Biochemist: The target is an SPX domain-containing protein from Batrachochytrium dendrobatidis: MSAEVSTPTASTSGGSTGGPEYPEFPTPEGLEEYCSPFDDVEVSYIDKIAQGQIKINENFEKSSSKRHELDLQKKLLEELEKHFEILSQIPDDGLDTVQFELETEREALAKLEKELQKLSDEAMVLIGKNMGYKKTLRKYLGLVPSGEGEVPKLGDYPGYTECYEYLFAVFSQ

Our starting nanobody, numbered sequentially along its chain, is: QVQLVESGGGLVQAGGSLRLSCAASGFTSDNWFEAWYRQAPGKEREWVAAIAGDFVPQKYADSVKGRFTISRDNAKNTVYLQMNSLKPEDTAVYYCYVDSRNDYWGQGTQVTVSA

Here is the predicted structure of the unmutated complex.
Amino acid sequence: MSAEVSTPTASTSGGSTGGPEYPEFPTPEGLEEYCSPFDDVEVSYIDKIAQGQIKINENFEKSSSKRHELDLQKKLLEELEKHFEILSQIPDDGLDTVQFELETEREALAKLEKELQKLSDEAMVLIGKNMGYKKTLRKYLGLVPSGEGEVPKLGDYPGYTECYEYLFAVFSQ
Amino acid sequence: QVQLVESGGGLVQAGGSLRLSCAASGFTSDNWFEAWYRQAPGKEREWVAAIAGDFVPQKYADSVKGRFTISRDNAKNTVYLQMNSLKPEDTAVYYCYVDSRNDYWGQGTQVTVSA
């Protein structure tokens, strides 16, 4: 669970509408308010972690949408296969048409599976990079495992959650 | 706050099976990547299996492909690792991990595979 943190409001003049709620980039005022416990290198890594998480979230949304398409395509194929089974039991010139439809829809299914595989490969790369950034940040913060198997939690480090949430909000607009 | 509790470890003969469970509480929208890692004595913790997002892309380390299956039961907020055809090389403490800004780890469950 995130600690409760005041979300910064993007500075726009005079009641303008349609602009982003946060600035396009972190501001000195935002960094001072939310990231002051950290030096420039540490903030750089919190920034990488936040931006990496945004990319991971986007990948997962694409994967979820593509999985829904895949499930619908599987249902379509199940119905076509039942129809082909019925037609294969009688002499009928419609069998070639249904077989062509089956081949076409099987190719579409294979394309969806390939796209999901690509998204999965990309997700593992993004997650691996973020784990590396987190490991490096723990070293900069002096967070050393106190026992075998222990991984110090960044969220327990004073100020981390506030800085992370500010950077995440800035870059997710 | 997310808390993770692993269970299901134990002693099993080579070729046997175990099913590990990771019961999670305090889930938020930030806790949507789940993975299993393992650590043998004196070795670094290594990734074993992952399930992500709406849990469509399941990934496995080469050393466990075809033998291990990761799955999730959303109604129980529980992630599973089904381990089949176990080998002595699989002996380790197995840890559940949830990828969020806070990096949640479970306490670990021991799996020991005897020859």
């Amino acid at each position: 669970m995130s600690a409760e943190v005041s979300t910064p409001t993007a500075s726009t003049s005079g009641g303008s509408t349609g602009g982003p709620e946060y600035p396009e980039f972190p501001t000195p005022e935002g960094l001072e308010e939310y990231c002051s416990p950290f030096d420039d290198v540490e903030v750089s890594y919190i920034d990488k972690i936040a931006q990496g998480q945004i990319k991971i979230n986007e990948n997962f949304e694409k994967s979820s949408s593509k999985r829904h398409e895949l499930d619908l395509q599987k249902k379509l194929l199940e119905e076509l296969e039942k129809h082909f089974e019925i037609l294969s039991q009688i002499p009928d010139d419609g069998l070639d048409t249904v077989q062509f439809e089956l081949e076409t829809e099987r190719e579409a299914l294979a394309k969806l599976e390939k796209e999901l595989q690509k998204l999965s490969d990309e997700a593992m790369v993004l997650i691996g990079k973020n784990m590396g950034y987190k490991k490096t940040l723990r070293k900069y913060l002096g967070l050393v495992p106190s026992g075998e198997g222990e991984v110090p939690k960044l969220g327990d480090y004073p100020g981390y959650t506030e800085c992370y949430e500010y950077l995440f909000a800035v870059f997710s607009q | 706050q997310v808390q993770l509790v692993e269970s299901g470890g134990g002693l099993v003969q080579a070729g046997g099976s175990l099913r590990l469970s990771c019961a999670a509480s305090g889930f938020t929208s930030d806790n949507w990547f789940e993975a299993w890692y393992r650590q043998a004595p004196g070795k670094e913790r290594e990734w074993v299996a992952a399930i992500a997002g709406d849990f469509v892309p399941q990934k496995y380390a080469d050393s466990v492909k075809g033998r291990f299956t990761i799955s999730r039961d959303n109604a129980k907020n529980t992630v599973y690792l089904q381990m089949n055809s176990l080998k002595p090389e699989d002996t380790a403490v197995y840890y559940c991990y949830v990828d969020s800004r806070n990096d949640y780890w479970g306490q670990g469950t021991q799996v020991t595979v005897s020859a």

Structural biologist: All structures and binding outcomes here are predictions, untested by experiment.

Biochemist: Does G53->P + R101->K + D103->Y + Y104->R make this nanobody a weaker binder?

Structural biologist: The starting design, our reference, has no reliable pose, so its contacts are unknown. Yes, predicted binding is weaker. These CDR2 and CDR3 mutations yield no trustworthy interface to explain why.

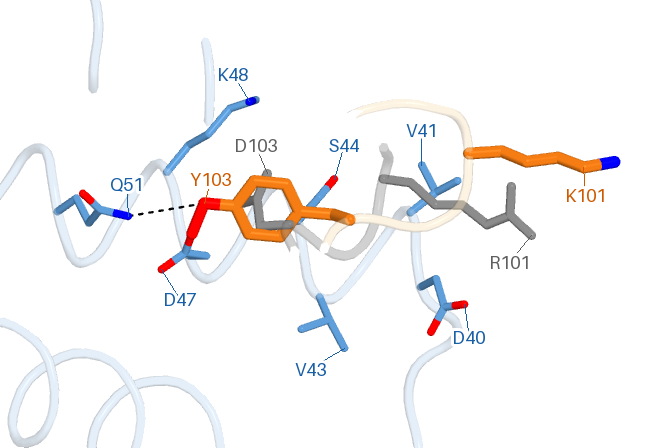
R101->K + D103->Y near target D40, D47 and K48, with the old binder overlaid on the new pose: old side chains gray, new orange, target residues blue. Here and below, any dashes link polar atoms that lie close in one sampled model; some don't hold up in repeat predictions, and the text doesn't count them.

Biochemist: I'm curious whether G26->A + R101->K holds the target more firmly than the reference does.

Structural biologist: Neither original residue, in CDR1 and CDR3 respectively, has known partners. No, less firmly, by prediction. Placement stays uncertain, as does the cause.

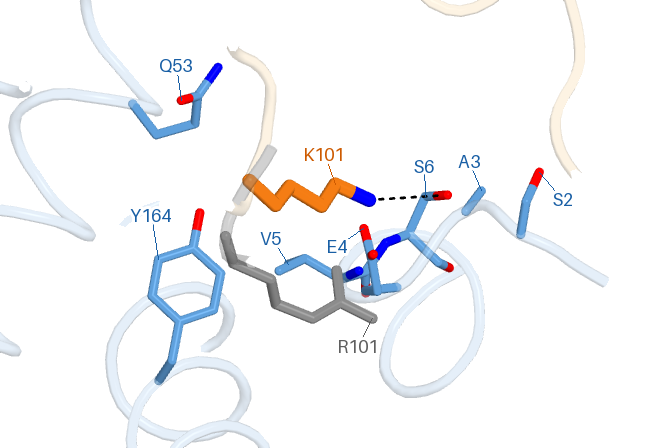
R101->K near target E4, Q53 and Y164.

Biochemist: If we make N102->G + Y104->S, do we lose affinity?

Structural biologist: Both sit in CDR3, with contacts unknown. Yes, predicted affinity falls. Smaller side chains might loosen the loop, but no dependable pose supports that.

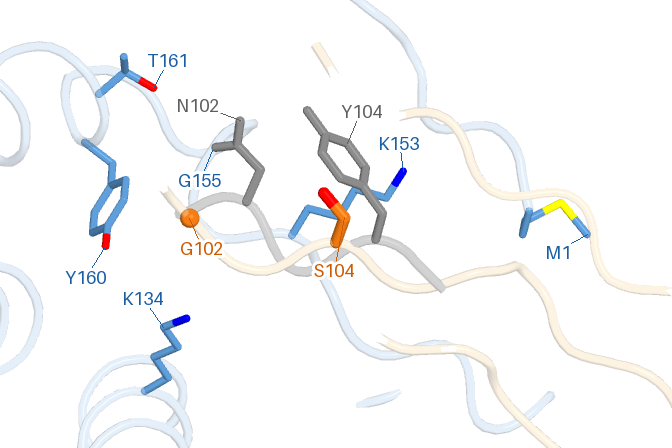
N102->G + Y104->S near target K134, K153 and G155.

Biochemist: Is binding enhanced by K59->N + N102->Q?

Structural biologist: The original CDR2 and CDR3 contacts are undefined. No, computed binding is essentially unaltered. A pose does emerge: binder N59 hydrogen-bonds to target D121 and rests against M124, while binder Q102 hydrogen-bonds to the target's G155 backbone. Plausible contacts alone need not bring a gain, and the reference stays.

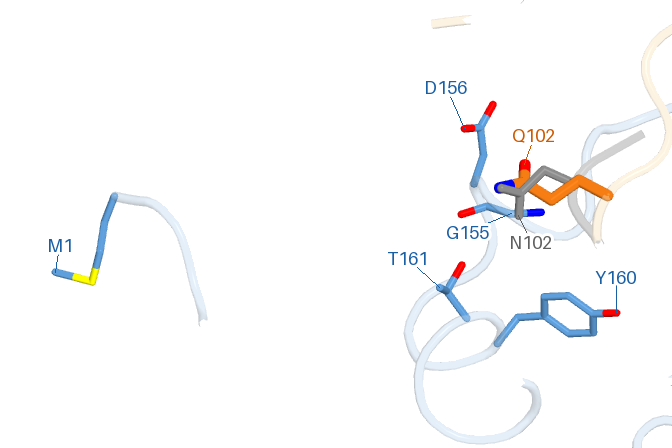
N102->Q near target G155, D156 and Y160.

Biochemist: What's the binding verdict on G26->Y + Y97->F?

Structural biologist: Neither position, in CDR1 or CDR3, has established contacts. Unfavorable: weaker predicted binding. Phenylalanine lacks tyrosine's hydroxyl, but with two mutations and no credible pose, I can't blame that.

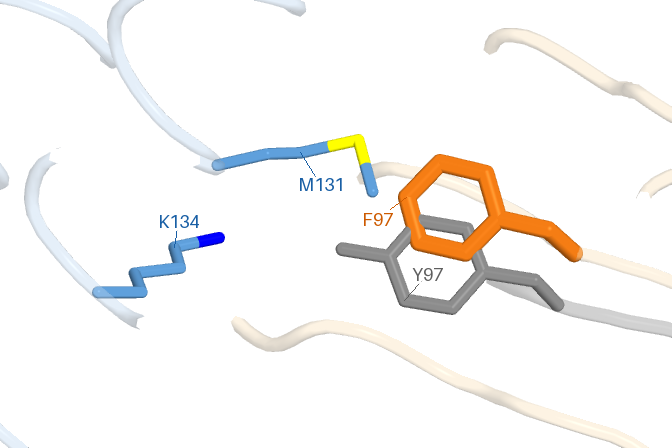
Y97->F near target M131 and K134.

Biochemist: After T28->I + G53->R + K59->I + D99->R, does the nanobody bind more or less avidly?

Structural biologist: These span all three CDRs, with partners unknown. Less avidly, the prediction suggests. The variant can't be placed reliably either, leaving the loss unexplained.

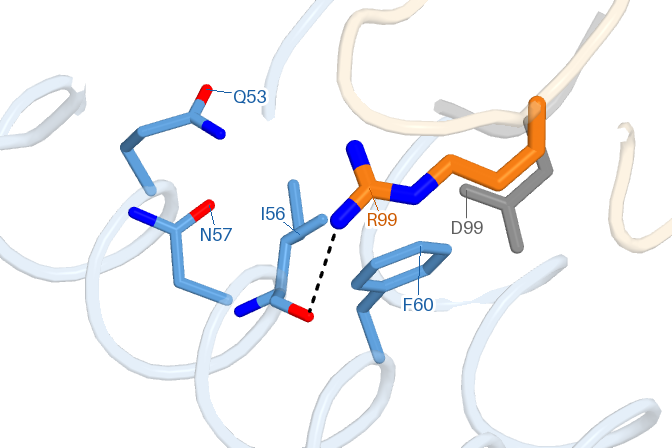
D99->R near target Q53, N57 and F60, with the old binder overlaid on the new pose.

Biochemist: Does P57->I + K59->R make it a weaker binder?

Structural biologist: Both original CDR2 residues lack assignable contacts. No, a stronger one in the model, and this becomes the reference. Binder I57 nestles against target F60 and S120. Binder R59 forms a salt bridge with target D121, hydrogen-bonds to S120's side chain and backbone, and lies against M124. A hydrophobic contact beside arginine's polar network probably anchors the loop, though neither mutation is tested alone.

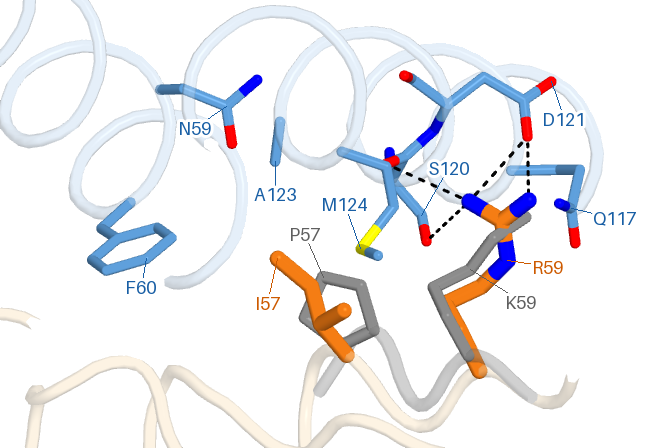
P57->I + K59->R near target F60, S120, D121 and M124.

Biochemist: I'd appreciate your insight: does D30->T + Y97->A + D99->R + Y104->F hold the target more firmly than this reference?

Structural biologist: Binder Y97 leans on target M131, and binder D99 pairs with target K134; the other two make no steady contact. No, far less firmly, by prediction, and the pose becomes unreliable. Removing aromatic packing and facing a lysine with positive charge could both hurt.

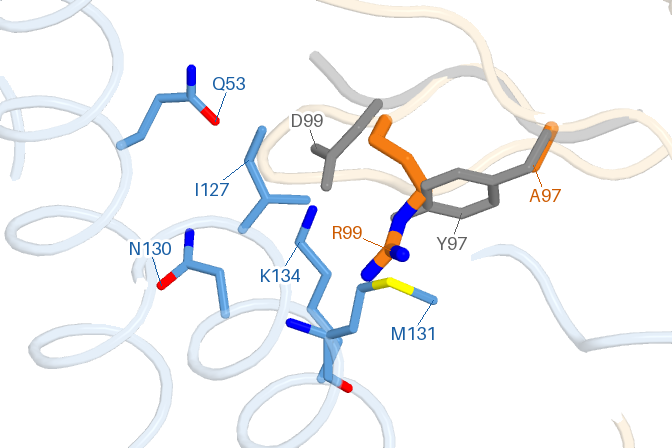
Y97->A + D99->R near target M131 and K134, overlaid on the earlier design's pose.

Biochemist: If we make N31->Y + D99->Y, do we lose affinity?

Structural biologist: N31 in CDR1 grazes target F60, while binder D99 has that salt bridge. Yes, expected affinity falls, and no clear pose remains. Neutral tyrosine cannot replace aspartate's charge, which may explain it.

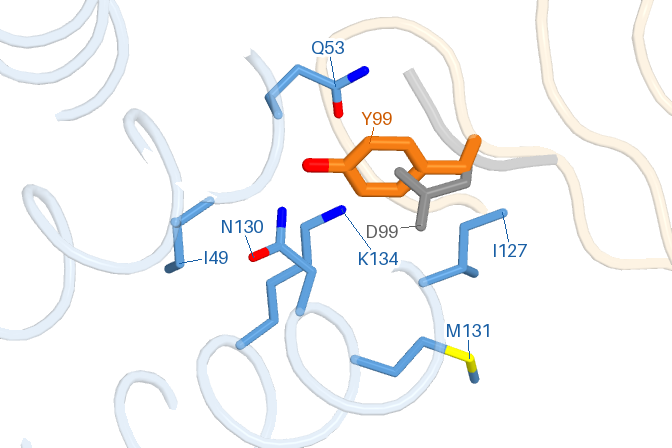
D99->Y near target Q53, M131 and K134, overlaid on the earlier design's pose.

Biochemist: Is binding enhanced by D30->K + N31->Y + G53->S + R101->W?

Structural biologist: Binder D30 and G53 lack steady partners, and N31 brushes target F60. Binder R101 lies against target Y164 and pairs with E165. Yes, predicted binding is enhanced, so all four join the reference. Binder Y31 now packs against target F60. Binder W101 contacts target S6, G155, Y160, T161 and Y164, and its backbone hydrogen-bonds to Y160. Binder K30 and S53 make no lasting contact, so the added aromatic surface plausibly outweighs the lost salt bridge. Since N31->Y also appears here, the previous round's loss more likely comes from D99->Y.

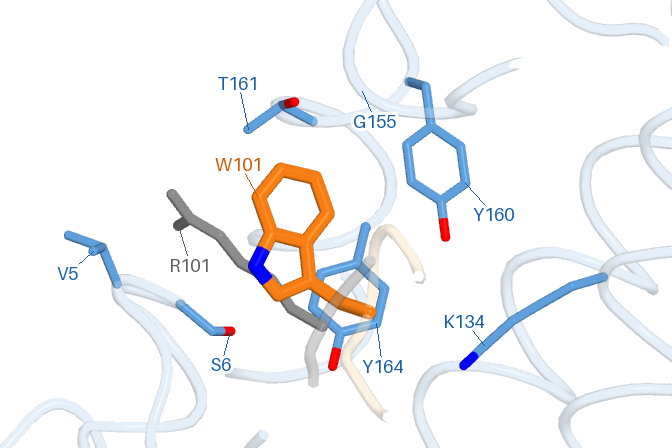
R101->W near target G155, Y160, T161 and Y164.

Biochemist: What's the verdict on F27->V + S29->T + V56->S + V98->I?

Structural biologist: V56 in CDR2 rests against target R67; the others only skim the target's N-terminus. Unfavorable: much weaker predicted binding, with no dependable pose. Small, polar serine may lose valine's packing along the arginine, though the other mutations could contribute.

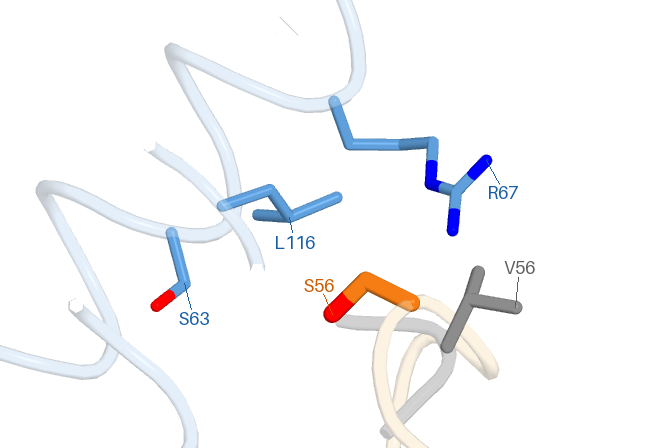
V56->S near target S63, R67 and L116.

Biochemist: After F55->L + D99->W, does it bind more or less avidly?

Structural biologist: F55 in CDR2 has no steady partner, while binder D99 still pairs with target K134. Far less avidly, the model suggests, and placement becomes uncertain. Losing the acid is again the likeliest cause.

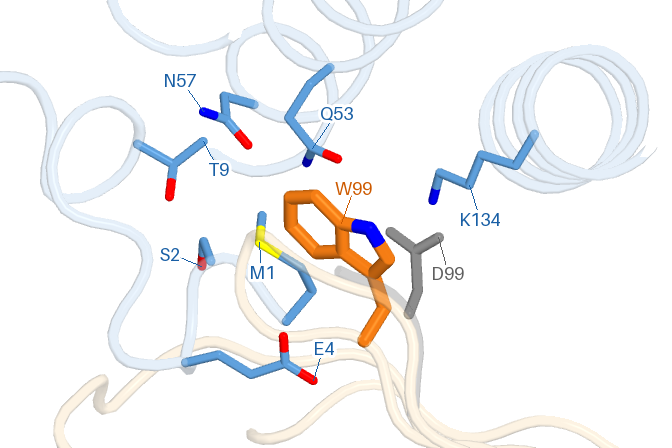
D99->W near target Q53, N57 and K134, overlaid on the earlier design's pose.

Biochemist: Does F27->L + A50->V + R59->K + D103->E make it a weaker binder?

Structural biologist: Binder F27 brushes target A3 and E4, and CDR2's A50 meets target M124. Binder R59 engages target S120, D121 and M124, and CDR3's D103 bridges target K134 and R138. Yes, weaker, by prediction. The pose shifts: binder L27 has no steady contact, and binder V50 keeps target M124 while binder F33 loses it. The new lysine retains its salt bridge but not the S120 hydrogen bonds, and the glutamate's only salt bridge is to R138. Preserving charge apparently doesn't preserve the necessary geometry.

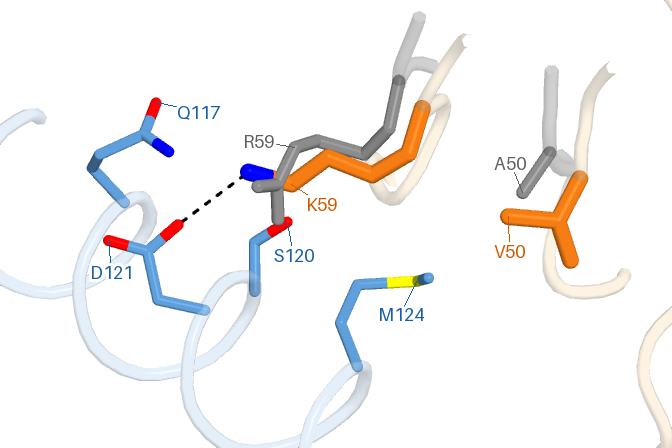
A50->V + R59->K near target S120, D121 and M124.

Biochemist: I'm curious whether G26->E + A50->S leaves the target more firmly bound.

Structural biologist: Binder G26 has no regular partner, and A50 sits against target M124. No, about as firmly in the model, so the reference stands. Binder E26 stays unengaged and S50 only grazes that methionine, suggesting the alanine's packing contributes little.

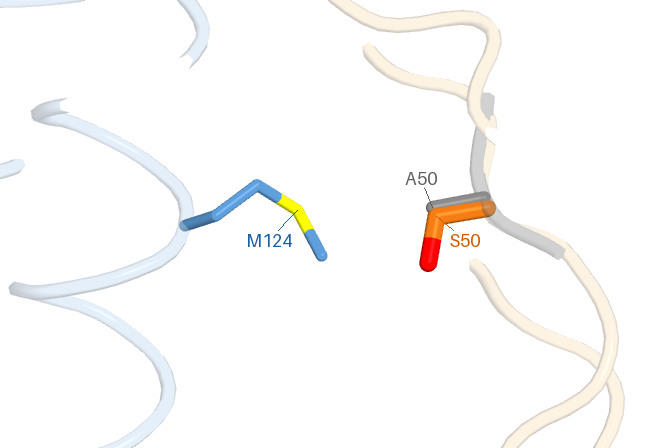
A50->S near target M124.

Biochemist: If we make W32->A + F55->D, do we lose affinity?

Structural biologist: W32 in CDR1 skims target M1 and S2, while binder F55 has no stable contact. No, we gain predicted affinity, and both mutations are kept. Binder A32 and D55 only brush target F60 and R67, respectively, but the pose shifts. Binder K30 gains a salt bridge to target E61, binder Y31 reaches target N57, and binder S53 hydrogen-bonds to the target's F60 backbone, although binder F33 loses F60. Shedding underused bulk may let neighboring residues settle better.

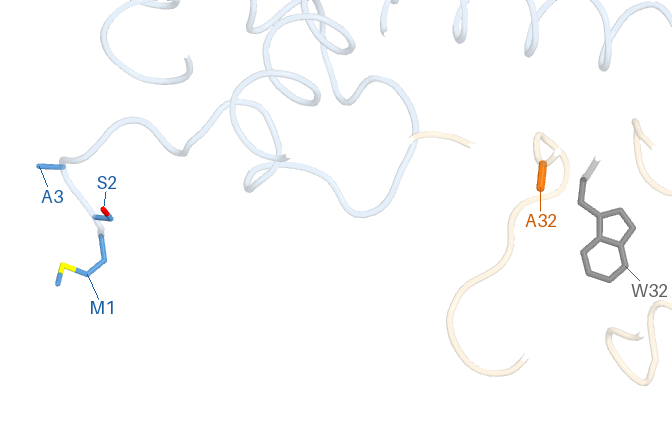
W32->A near target M1, S2 and A3.

Biochemist: Which design is best overall?

Structural biologist: This latest reference, predicted to bind far better than the start, with moderate confidence in its interface: QVQLVESGGGLVQAGGSLRLSCAASGFTSKYAFEAWYRQAPGKEREWVAAIASDDVIQRYADSVKGRFTISRDNAKNTVYLQMNSLKPEDTAVYYCYVDSWNDYWGQGTQVTVSA

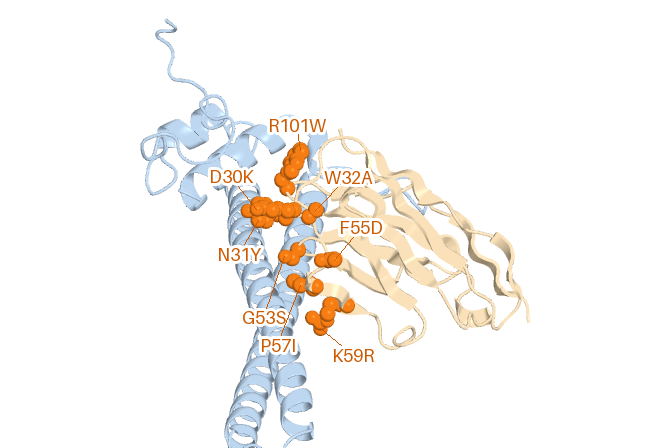
The final complex, with the target pale blue, the binder pale orange and side chains differing from the start as orange spheres.

Biochemist: What does this target want from a binder?

Structural biologist: The predictions favor hydrophobic cover: binder Y31, A52 and I57 on target F60; binder F33 and framework W47 on target M124; binder V56 along target R67 and L116; and binder Y97 on target M131. They also favor a broad aromatic at binder position 101, against target T161 and Y164.

Around that packing, they favor complementary charges: binder K30, R59, D99 and D103 opposite target E61, D121, K134 and R138, respectively, with the arginine also hydrogen-bonding to target S120.

They disfavor replacing binder D99, and suggest caution with serine at 56, bulky aromatics at 32 and 55, and even same-charge swaps at 59 and 103. Every round combines mutations, so each preference remains an inference.